The target is a phage head-tail adapter protein from Bacillaceae.

Target sequence: MLYRDVLFLITPGEEQQNEDGYPIPGSDQPEKKQVFVNKKDVKSSEFYFAAQAGEKLEQMFELFSFDYNGQPQVEYQGKMYDVYRTYDKGEKIELVCKRYVP

The starting design is a helical minibinder of 76 residues: DEEEEEELEKEIAKILKNFNKEELERLMEILQRKMIEYYKEENGKDEESKKAFRILYRIAFLTYRRLRELEAEEEQ

Here is the predicted structure of the unmutated complex.
């Protein structure tokens, strides 16, 4: 199984505080992990189901299961996505993503 | 040493410039198959396999980077 593309799996940063209640500098930085993927299209049925719930699915990615640790966001070609759903297929996993809207 | 690793990666990248696209694609397939092989051995808790997996992963990204450079030149 050969993956020909890459993206970043993102764990958003969360501000940490020291013992005195002050923010620790830099503790809010996101964690990025670059991994190999193949880009896949979202199936029509899944697209329409999510749209009925107010979600616009945009992209699906397939990657090695050993690379995915539950990261909630993906950066692909400079664009941010939220992971909407995952399908674990054993040695590979598919991430169904929606566009991140701040 | 991070600085020493960066210099080694630069040297590997220079070597990869002498590979054509077909050779880089074959190398990438081999690297990804070996990554899977060494990951399966990692479940056996062998430190040599963990190191090999990490190294193969880095070489695969350098190979990918060079492939993207060649593909961008073809789009000219």
């Amino acid at each position: 199984m050969l993956y020909r593309d890459v993206l970043f799996l993102i764990t958003p940063g969360e501000e940490q505080q020291n013992e005195d209640g002050y923010p620790i500098p830099g503790s809010d930085q996101p964690e990025k992990k670059q991994v190999f993927v193949n880009k896949k299209d979202v199936k029509s049925s899944e697209f329409y189901f999510a749209a009925q719930a107010g979600e616009k699915l945009e992209q699906m990615f397939e990657l090695f299961s050993f690379d995915y640790n539950g990261q909630p966001q993906v950066e692909y070609q400079g664009k941010m996505y939220d992971v909407y759903r995952t399908y674990d297929k054993g040695e590979k996993i598919e991430l169904v993503c929606k566009r991140y809207v701040p | 040493d991070e600085e020493e690793e960066e210099e080694l990666e630069k040297e590997i990248a220079k070597i990869l410039k002498n590979f054509n696209k077909e050779e880089l694609e074959r190398l990438m397939e081999i690297l990804q198959r070996k990554m899977i092989e060494y990951y399966k051995e990692e479940n056996g808790k062998d430190e040599e396999s963990k190191k090999a997996f990490r190294i193969l992963y880095r070489i695969a990204f350098l190979t990918y980077r060079r492939l993207r450079e060649l593909e961008a030149e073809e789009e000219q």

The site on the target combines strand residues, including V6, F36 and F64, with F66 and D67 on a helix. Loops supply the N-terminal residues M1, L2 and Y3 and the acidic E91. The binder meets this surface with its second and third helices. All structures and binding effects described here come from computation, not from measurement. Each variant is built on the current lead, the best design up to that point.

## Variant 1: Q32A+Y57K

Binder Q32, on helix 2, touches target L2 and hydrogen-bonds to the backbone of target Y3. Binder Y57, on helix 3, lies against target F36 and hydrogen-bonds to target D67. Relative to the starting design, Q32A+Y57K makes the predicted interaction far weaker. No reliable bound arrangement emerges. Hydrogen bonds probably suffer on both helices, but the two effects cannot be separated.

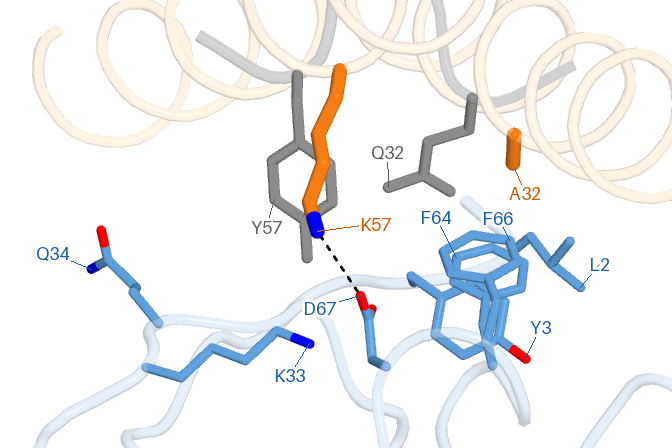
Q32A+Y57K near target L2, Y3, F66 and D67, with old side chains in gray, new ones in orange and target residues in blue. Dashes in these pictures mark polar contacts in a single prediction; the text goes by what most predictions agree on, which may be fewer bonds.

## Variant 2: M28W+Y57N+A60I

Binder M28, on helix 2, and Y57 and A60, on helix 3, all rest against target F36. Judged against the starting design, M28W+Y57N+A60I confers greatly diminished predicted binding. The binder cannot be placed with confidence. Enlarging two side chains while shrinking the third may spoil the fit around the target's ring.

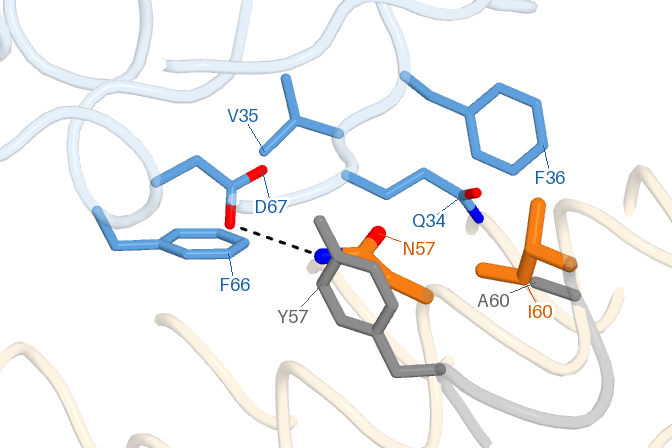
Y57N and A60I beside target F36, F66 and D67.

## Variant 3: M28I+Y64H

Binder M28 touches target F36, while binder Y64, on helix 3, covers target D5, V6 and F36. Grafting M28I+Y64H onto the starting design greatly loosens its modelled grip. The binding mode is again uncertain. Branched isoleucine and the smaller, more polar histidine could each cover this nonpolar patch less well.

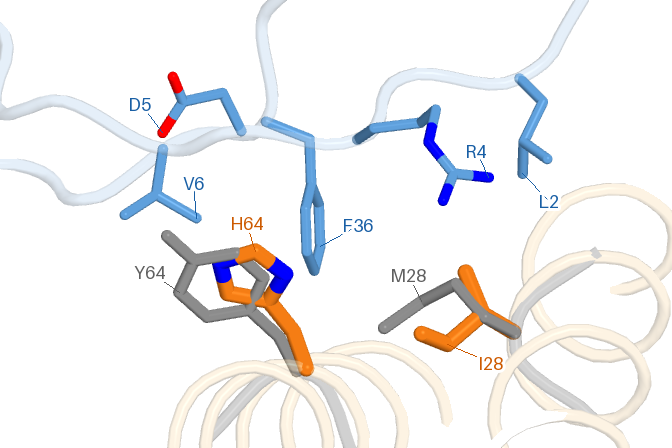
M28I+Y64H laid onto the earlier design's pose, with target D5, V6 and F36.

## Variant 4: Y39M

Binder Y39, on helix 2, leans on target F66. Relative to the starting design, Y39M makes the predicted interaction stronger, and this variant becomes the current lead. Methionine keeps the contact with target F66, and binder K40 now also packs against its salt-bridge partner, target E91. A flexible side chain may settle more easily here than tyrosine does.

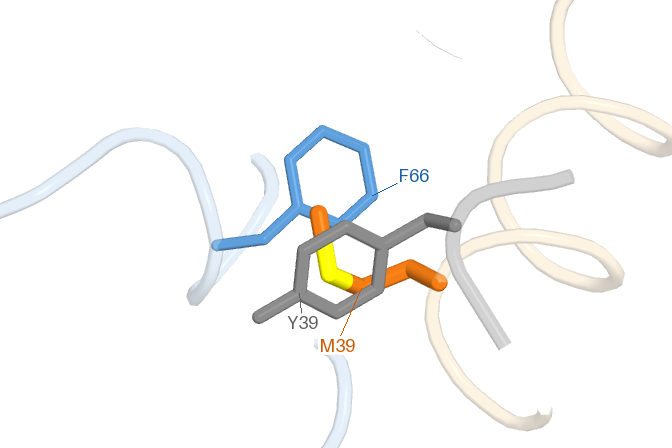
Y39M next to target F66.

## Variant 5: E25F+Q32L

In the current lead, binder E25 on helix 2 touches target M1. Binder Q32 hydrogen-bonds to the backbone of target L2 and Y3 and contacts target F64. Judged against that lead, E25F+Q32L confers much poorer predicted binding. No dependable complex results. Leucine cannot make the amide's hydrogen bonds, a plausible cause, although E25F may contribute.

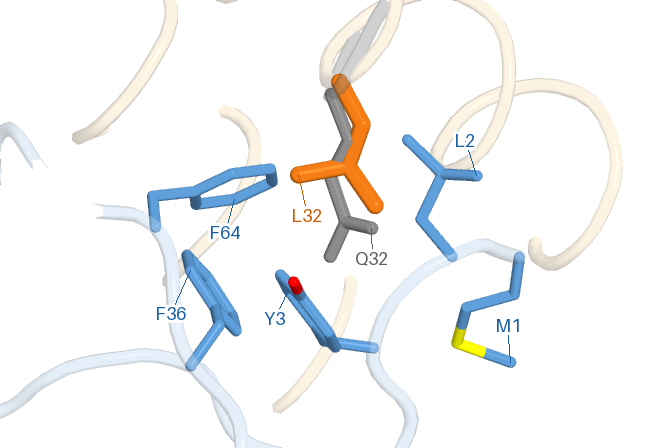
Q32L superimposed on the earlier design's pose, with target L2, Y3 and F64.

## Variant 6: M28I+I36L

Binder M28 contacts target M1 and F36, and binder I36, two turns along helix 2, contacts target F64. Grafting M28I+I36L onto the current lead is predicted to loosen its grip severely. The binder's placement becomes unreliable. Both replacements remain hydrophobic, so the difficulty probably lies in side-chain shape.

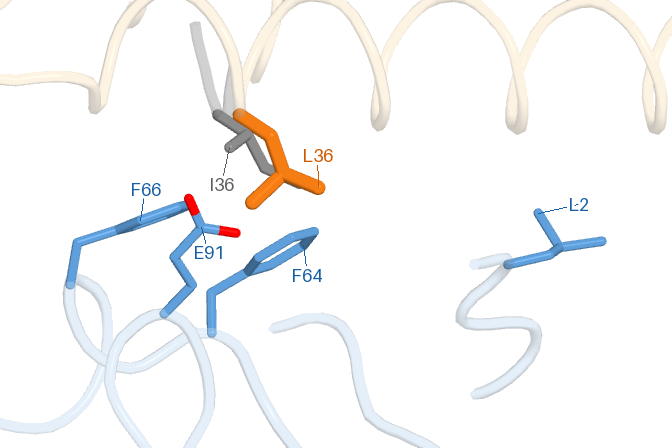
I36L among target L2, F64, F66 and E91.

## Variant 7: R33Q+K40Q

On helix 2, binder R33 lies against target L2, and binder K40 forms a salt bridge with target E91. Relative to the current lead, R33Q+K40Q makes the computed interaction far weaker. Binder Q33 has no lasting contact, Q40 holds target E91 only by a hydrogen bond, and some contacts with target M1 disappear. Lost charge pairing, lost packing or both may be responsible.

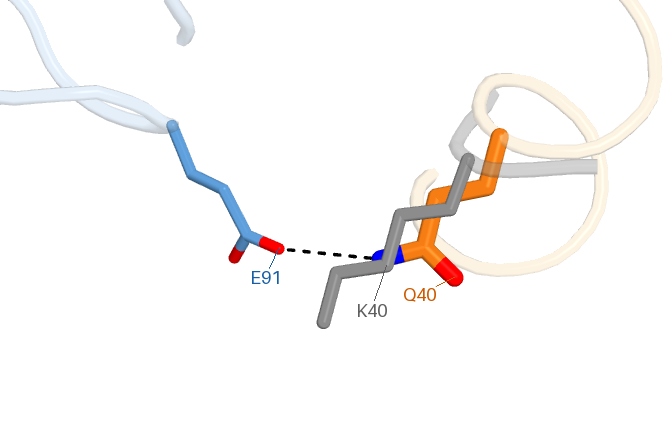
K40Q opposite target E91.

## Variant 8: M35P+Y57F+L67I

Binder M35, on helix 2, touches target F66. On helix 3, binder Y57 engages target F36 and D67, and binder L67 touches target M1. Judged against the current lead, M35P+Y57F+L67I confers sharply diminished predicted binding. There is no trustworthy complex to inspect. Proline tends to break helices, and phenylalanine lacks the hydroxyl that bonds to target D67, but no single replacement can be blamed.

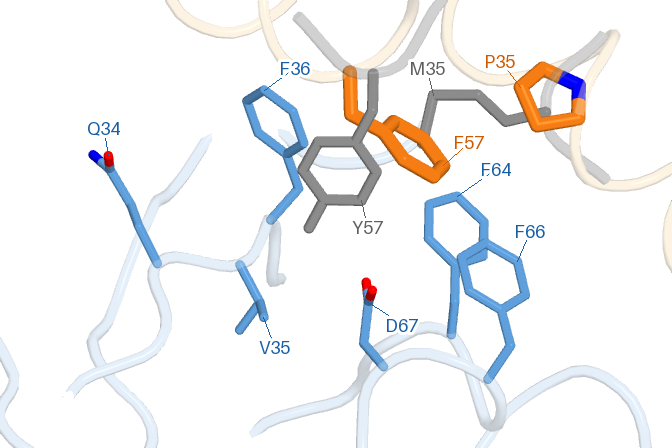
M35P and Y57F near target F36, F64, F66 and D67.

## Variant 9: I36L+K40R

Binder I36 sits against target F64, and binder K40 pairs with target E91. Grafting I36L+K40R onto the current lead improves its predicted grip, and both replacements are carried forward. Binder L36 reaches target E91 as well as F64, R40 preserves the salt bridge, and binder E29 shifts from target M1 to L2. The pair may fit more closely around the target's glutamate. Since leucine is acceptable here, M28I becomes the likelier cause of the loss in variant 6.

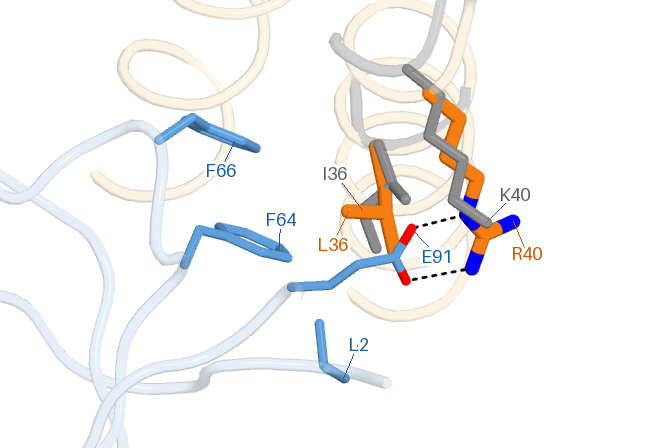
I36L+K40R with target F64, F66 and E91.

## Variant 10: M39W+F53R+F61L

Binder M39 and F53, the latter on helix 3, both touch target F66, while binder F61 lies on target Q34 and F36. Relative to the current lead, M39W+F53R+F61L makes the predicted interaction stronger, and all three are kept.

Binder W39 spans target F66 and E91, while R53 and L61 retain their predecessors' partners. Binder E25, M28 and E29 gather on target M1, although some contacts lapse, including the salt bridge from binder E25 to target R4. The broad indole may add useful coverage, but the gain belongs to the three replacements together.

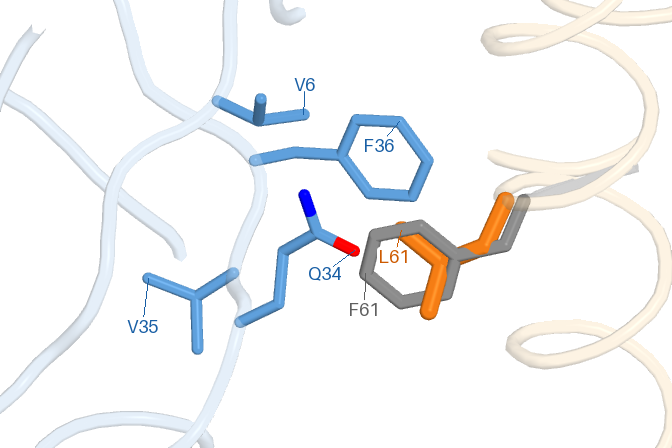
F61L beside target V6, Q34 and F36.

## Variant 11: R40K+Y64V

Binder R40 pairs with target E91. Binder Y64 hydrogen-bonds to target D5 and covers target V6 and F36. Judged against the current lead, R40K+Y64V confers greatly diminished computed binding. Lysine maintains the salt bridge, but valine reaches only target F36, and helix 2 loses its packing on target M1. Removal of the aromatic ring is the likelier cause, though it is not tested alone.

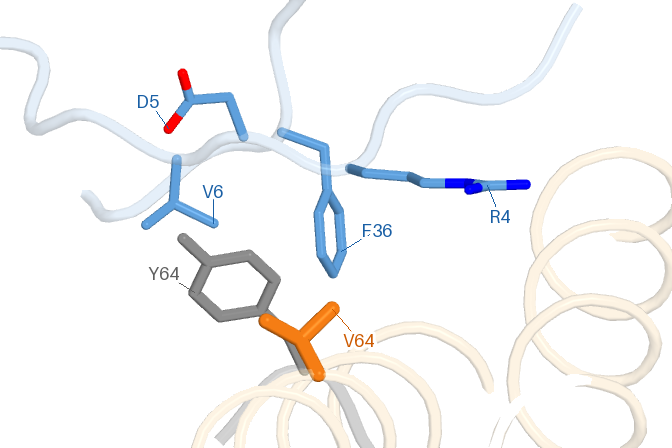
Y64V facing target D5, V6 and F36.

## Variant 12: Y64W

Binder Y64, which lies over target D5, V6 and F36, is now the only residue replaced. Grafting Y64W onto the current lead leaves its predicted grip essentially unchanged, so tyrosine stays. Tryptophan still covers target V6 and F36, and it hydrogen-bonds to the backbone of target R4 in place of D5. The exchange appears to be an even one.

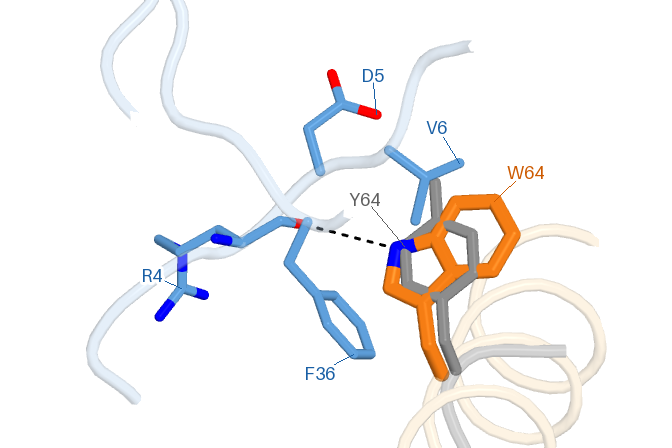
Y64W with target R4, D5, V6 and F36.

## Variant 13: Y64W+R68M

Binder Y64 contacts target D5, V6 and F36, whereas binder R68, a turn farther along helix 3, has no stable partner on the target. Relative to the current lead, Y64W+R68M makes the modelled interaction neither clearly stronger nor weaker, and is not kept. Tryptophan behaves as before and methionine stays unengaged, suggesting that binder position 68 contributes little.

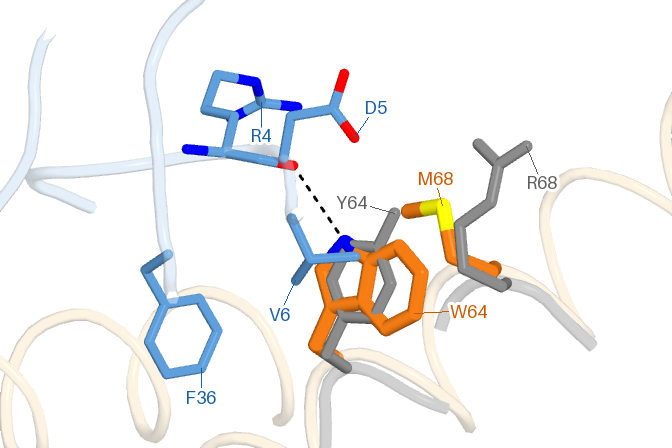
Y64W+R68M, with target R4, D5, V6 and F36 drawn.

## Variant 14: L61W

Binder L61 rests on the target's strand residues Q34 and F36. Judged against the current lead, L61W confers diminished predicted binding. Tryptophan also reaches target V6, and binder M28 gains target L2, but binder E25, M28 and E29 all lose target M1. The bulky ring may shift the binder, so that a contact gained on one helix costs packing on the other.

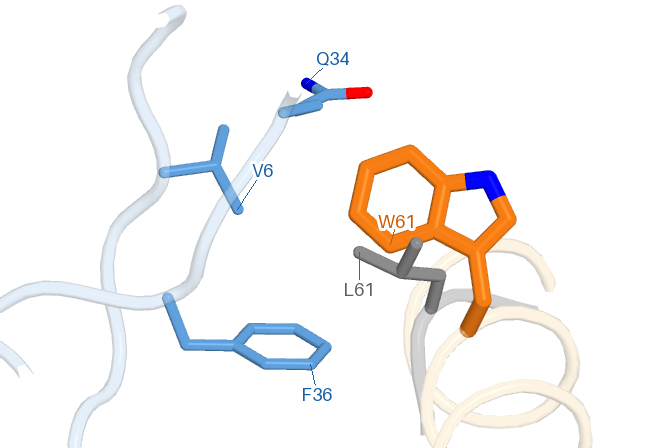
L61W against target V6, Q34 and F36.

## Variant 15: A60G

The methyl group of binder A60 touches target F36. Grafting A60G onto the current lead leaves its expected grip about the same, and alanine is retained. Glycine only grazes target F36, and binder Y64 also loses contact with that ring. The contacts do not explain why these losses cost so little.

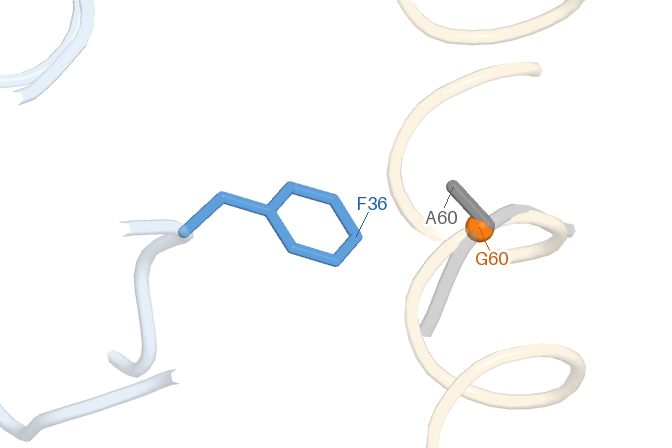
A60G next to target F36.

## Variant 16: M28R

Binder M28 lies against target M1 and F36. Relative to the current lead, M28R makes the predicted interaction weaker. Arginine merely brushes target L2, Y3 and R4. Binder E25 and E29 release target M1, and binder Q32 loses its hydrogen bond to the backbone of target L2. A charged group probably suits this nonpolar spot poorly, unsettling the neighbouring contacts.

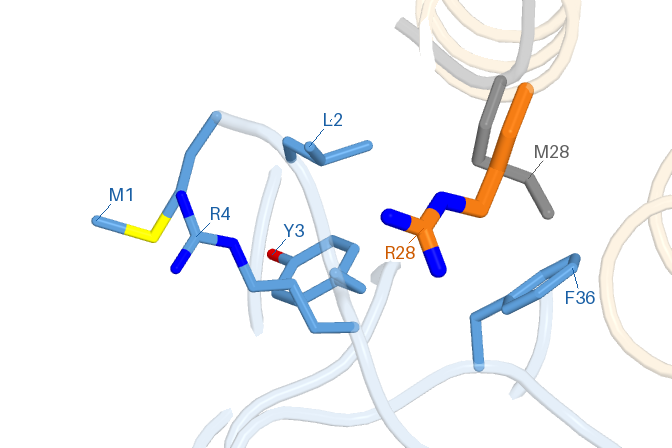
M28R among target M1, L2, Y3, R4 and F36.

## Variant 17: E48A+Y64W

Binder E48, early in helix 3, makes no persistent contact with the target, while binder Y64 covers target D5, V6 and F36. Judged against the current lead, E48A+Y64W confers no appreciable change in predicted binding, and the lead stands. Alanine is likewise unengaged, and tryptophan again bonds to the backbone of target R4. The charge at binder position 48 seems dispensable.

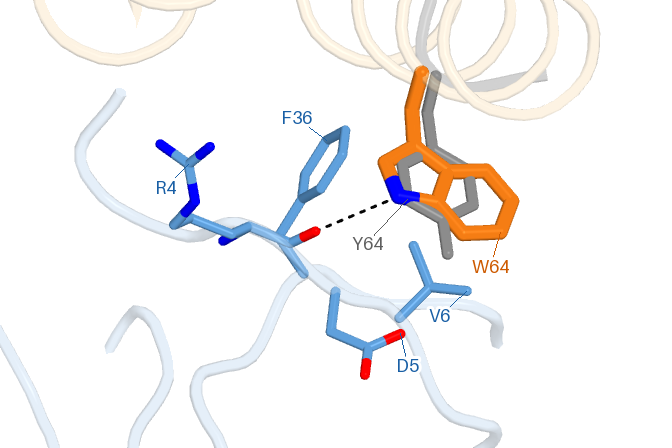
Y64W near target R4, D5, V6 and F36.

## Variant 18: N18G+A60G+Y64W

Binder N18, on helix 1, has no regular contact with the target. Binder A60 and Y64 share target F36, and Y64 also meets target D5 and V6. Grafting N18G+A60G+Y64W onto the current lead leaves its computed grip much as it was, and none is adopted. Binder G18 stays out of the interface, G60 skims target F36, and W64 engages target V6 and the R4 backbone. Binder M35 now touches target F36, which may offset the thinner coverage from helix 3.

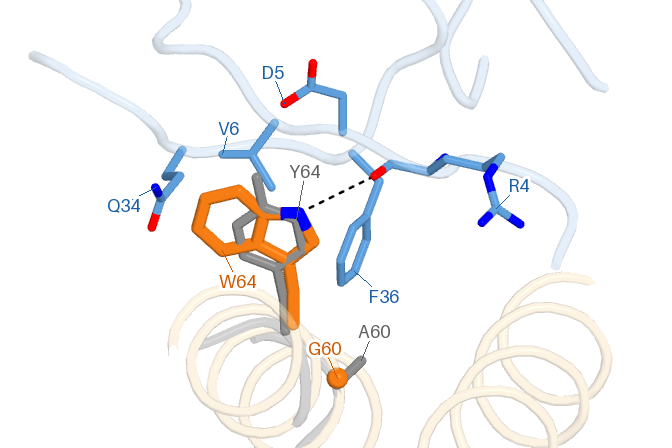
A60G and Y64W with target R4, V6 and F36.

## What the target wants from a binder

The best design overall is variant 10, which differs from the start by I36L+Y39W+K40R+F53R+F61L. It is predicted to bind far better than the starting design, with a confidently modelled interface.

Final sequence: DEEEEEELEKEIAKILKNFNKEELERLMEILQRKMLEYWREENGKDEESKKARRILYRIALLTYRRLRELEAEEEQ

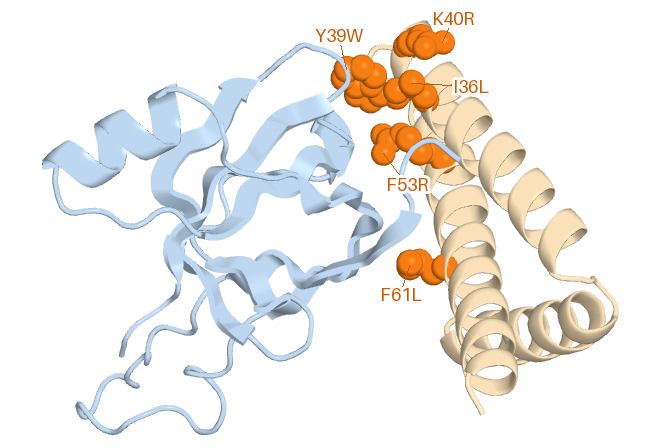
The whole final complex, with the target in pale blue, the binder in pale orange and side chains that differ from the start as orange spheres.

The predictions favor close packing over target F36, F64 and F66, supported by specific polar contacts. On binder helix 2, they favor flexible, nonpolar M28 against target M1 and F36, and the amide of Q32 against the target's N-terminal backbone. Farther along, they favor hydrophobic L36 and W39 over target F64 and F66, with positively charged R40 paired to target E91.

On binder helix 3, they favor Y57, whose ring packs against target F36 and F66 while its hydroxyl can bond to target D67. They also favor leucine over tryptophan at position 61, and at position 64 a large aromatic able to donate a hydrogen bond, either tyrosine or tryptophan. Binder position 53 accommodates arginine against target F66, position 60 accepts alanine or glycine, and positions 18, 48 and 68 tolerate the replacements tried.

The predictions disfavor arginine at binder position 28 and tryptophan at 61, each tested alone. They also disfavor variants that replace binder Q32 or Y57, put isoleucine or tryptophan at 28, shrink Y64, neutralize R33 and K40, or place proline in helix 2, although those warnings rest on combined replacements.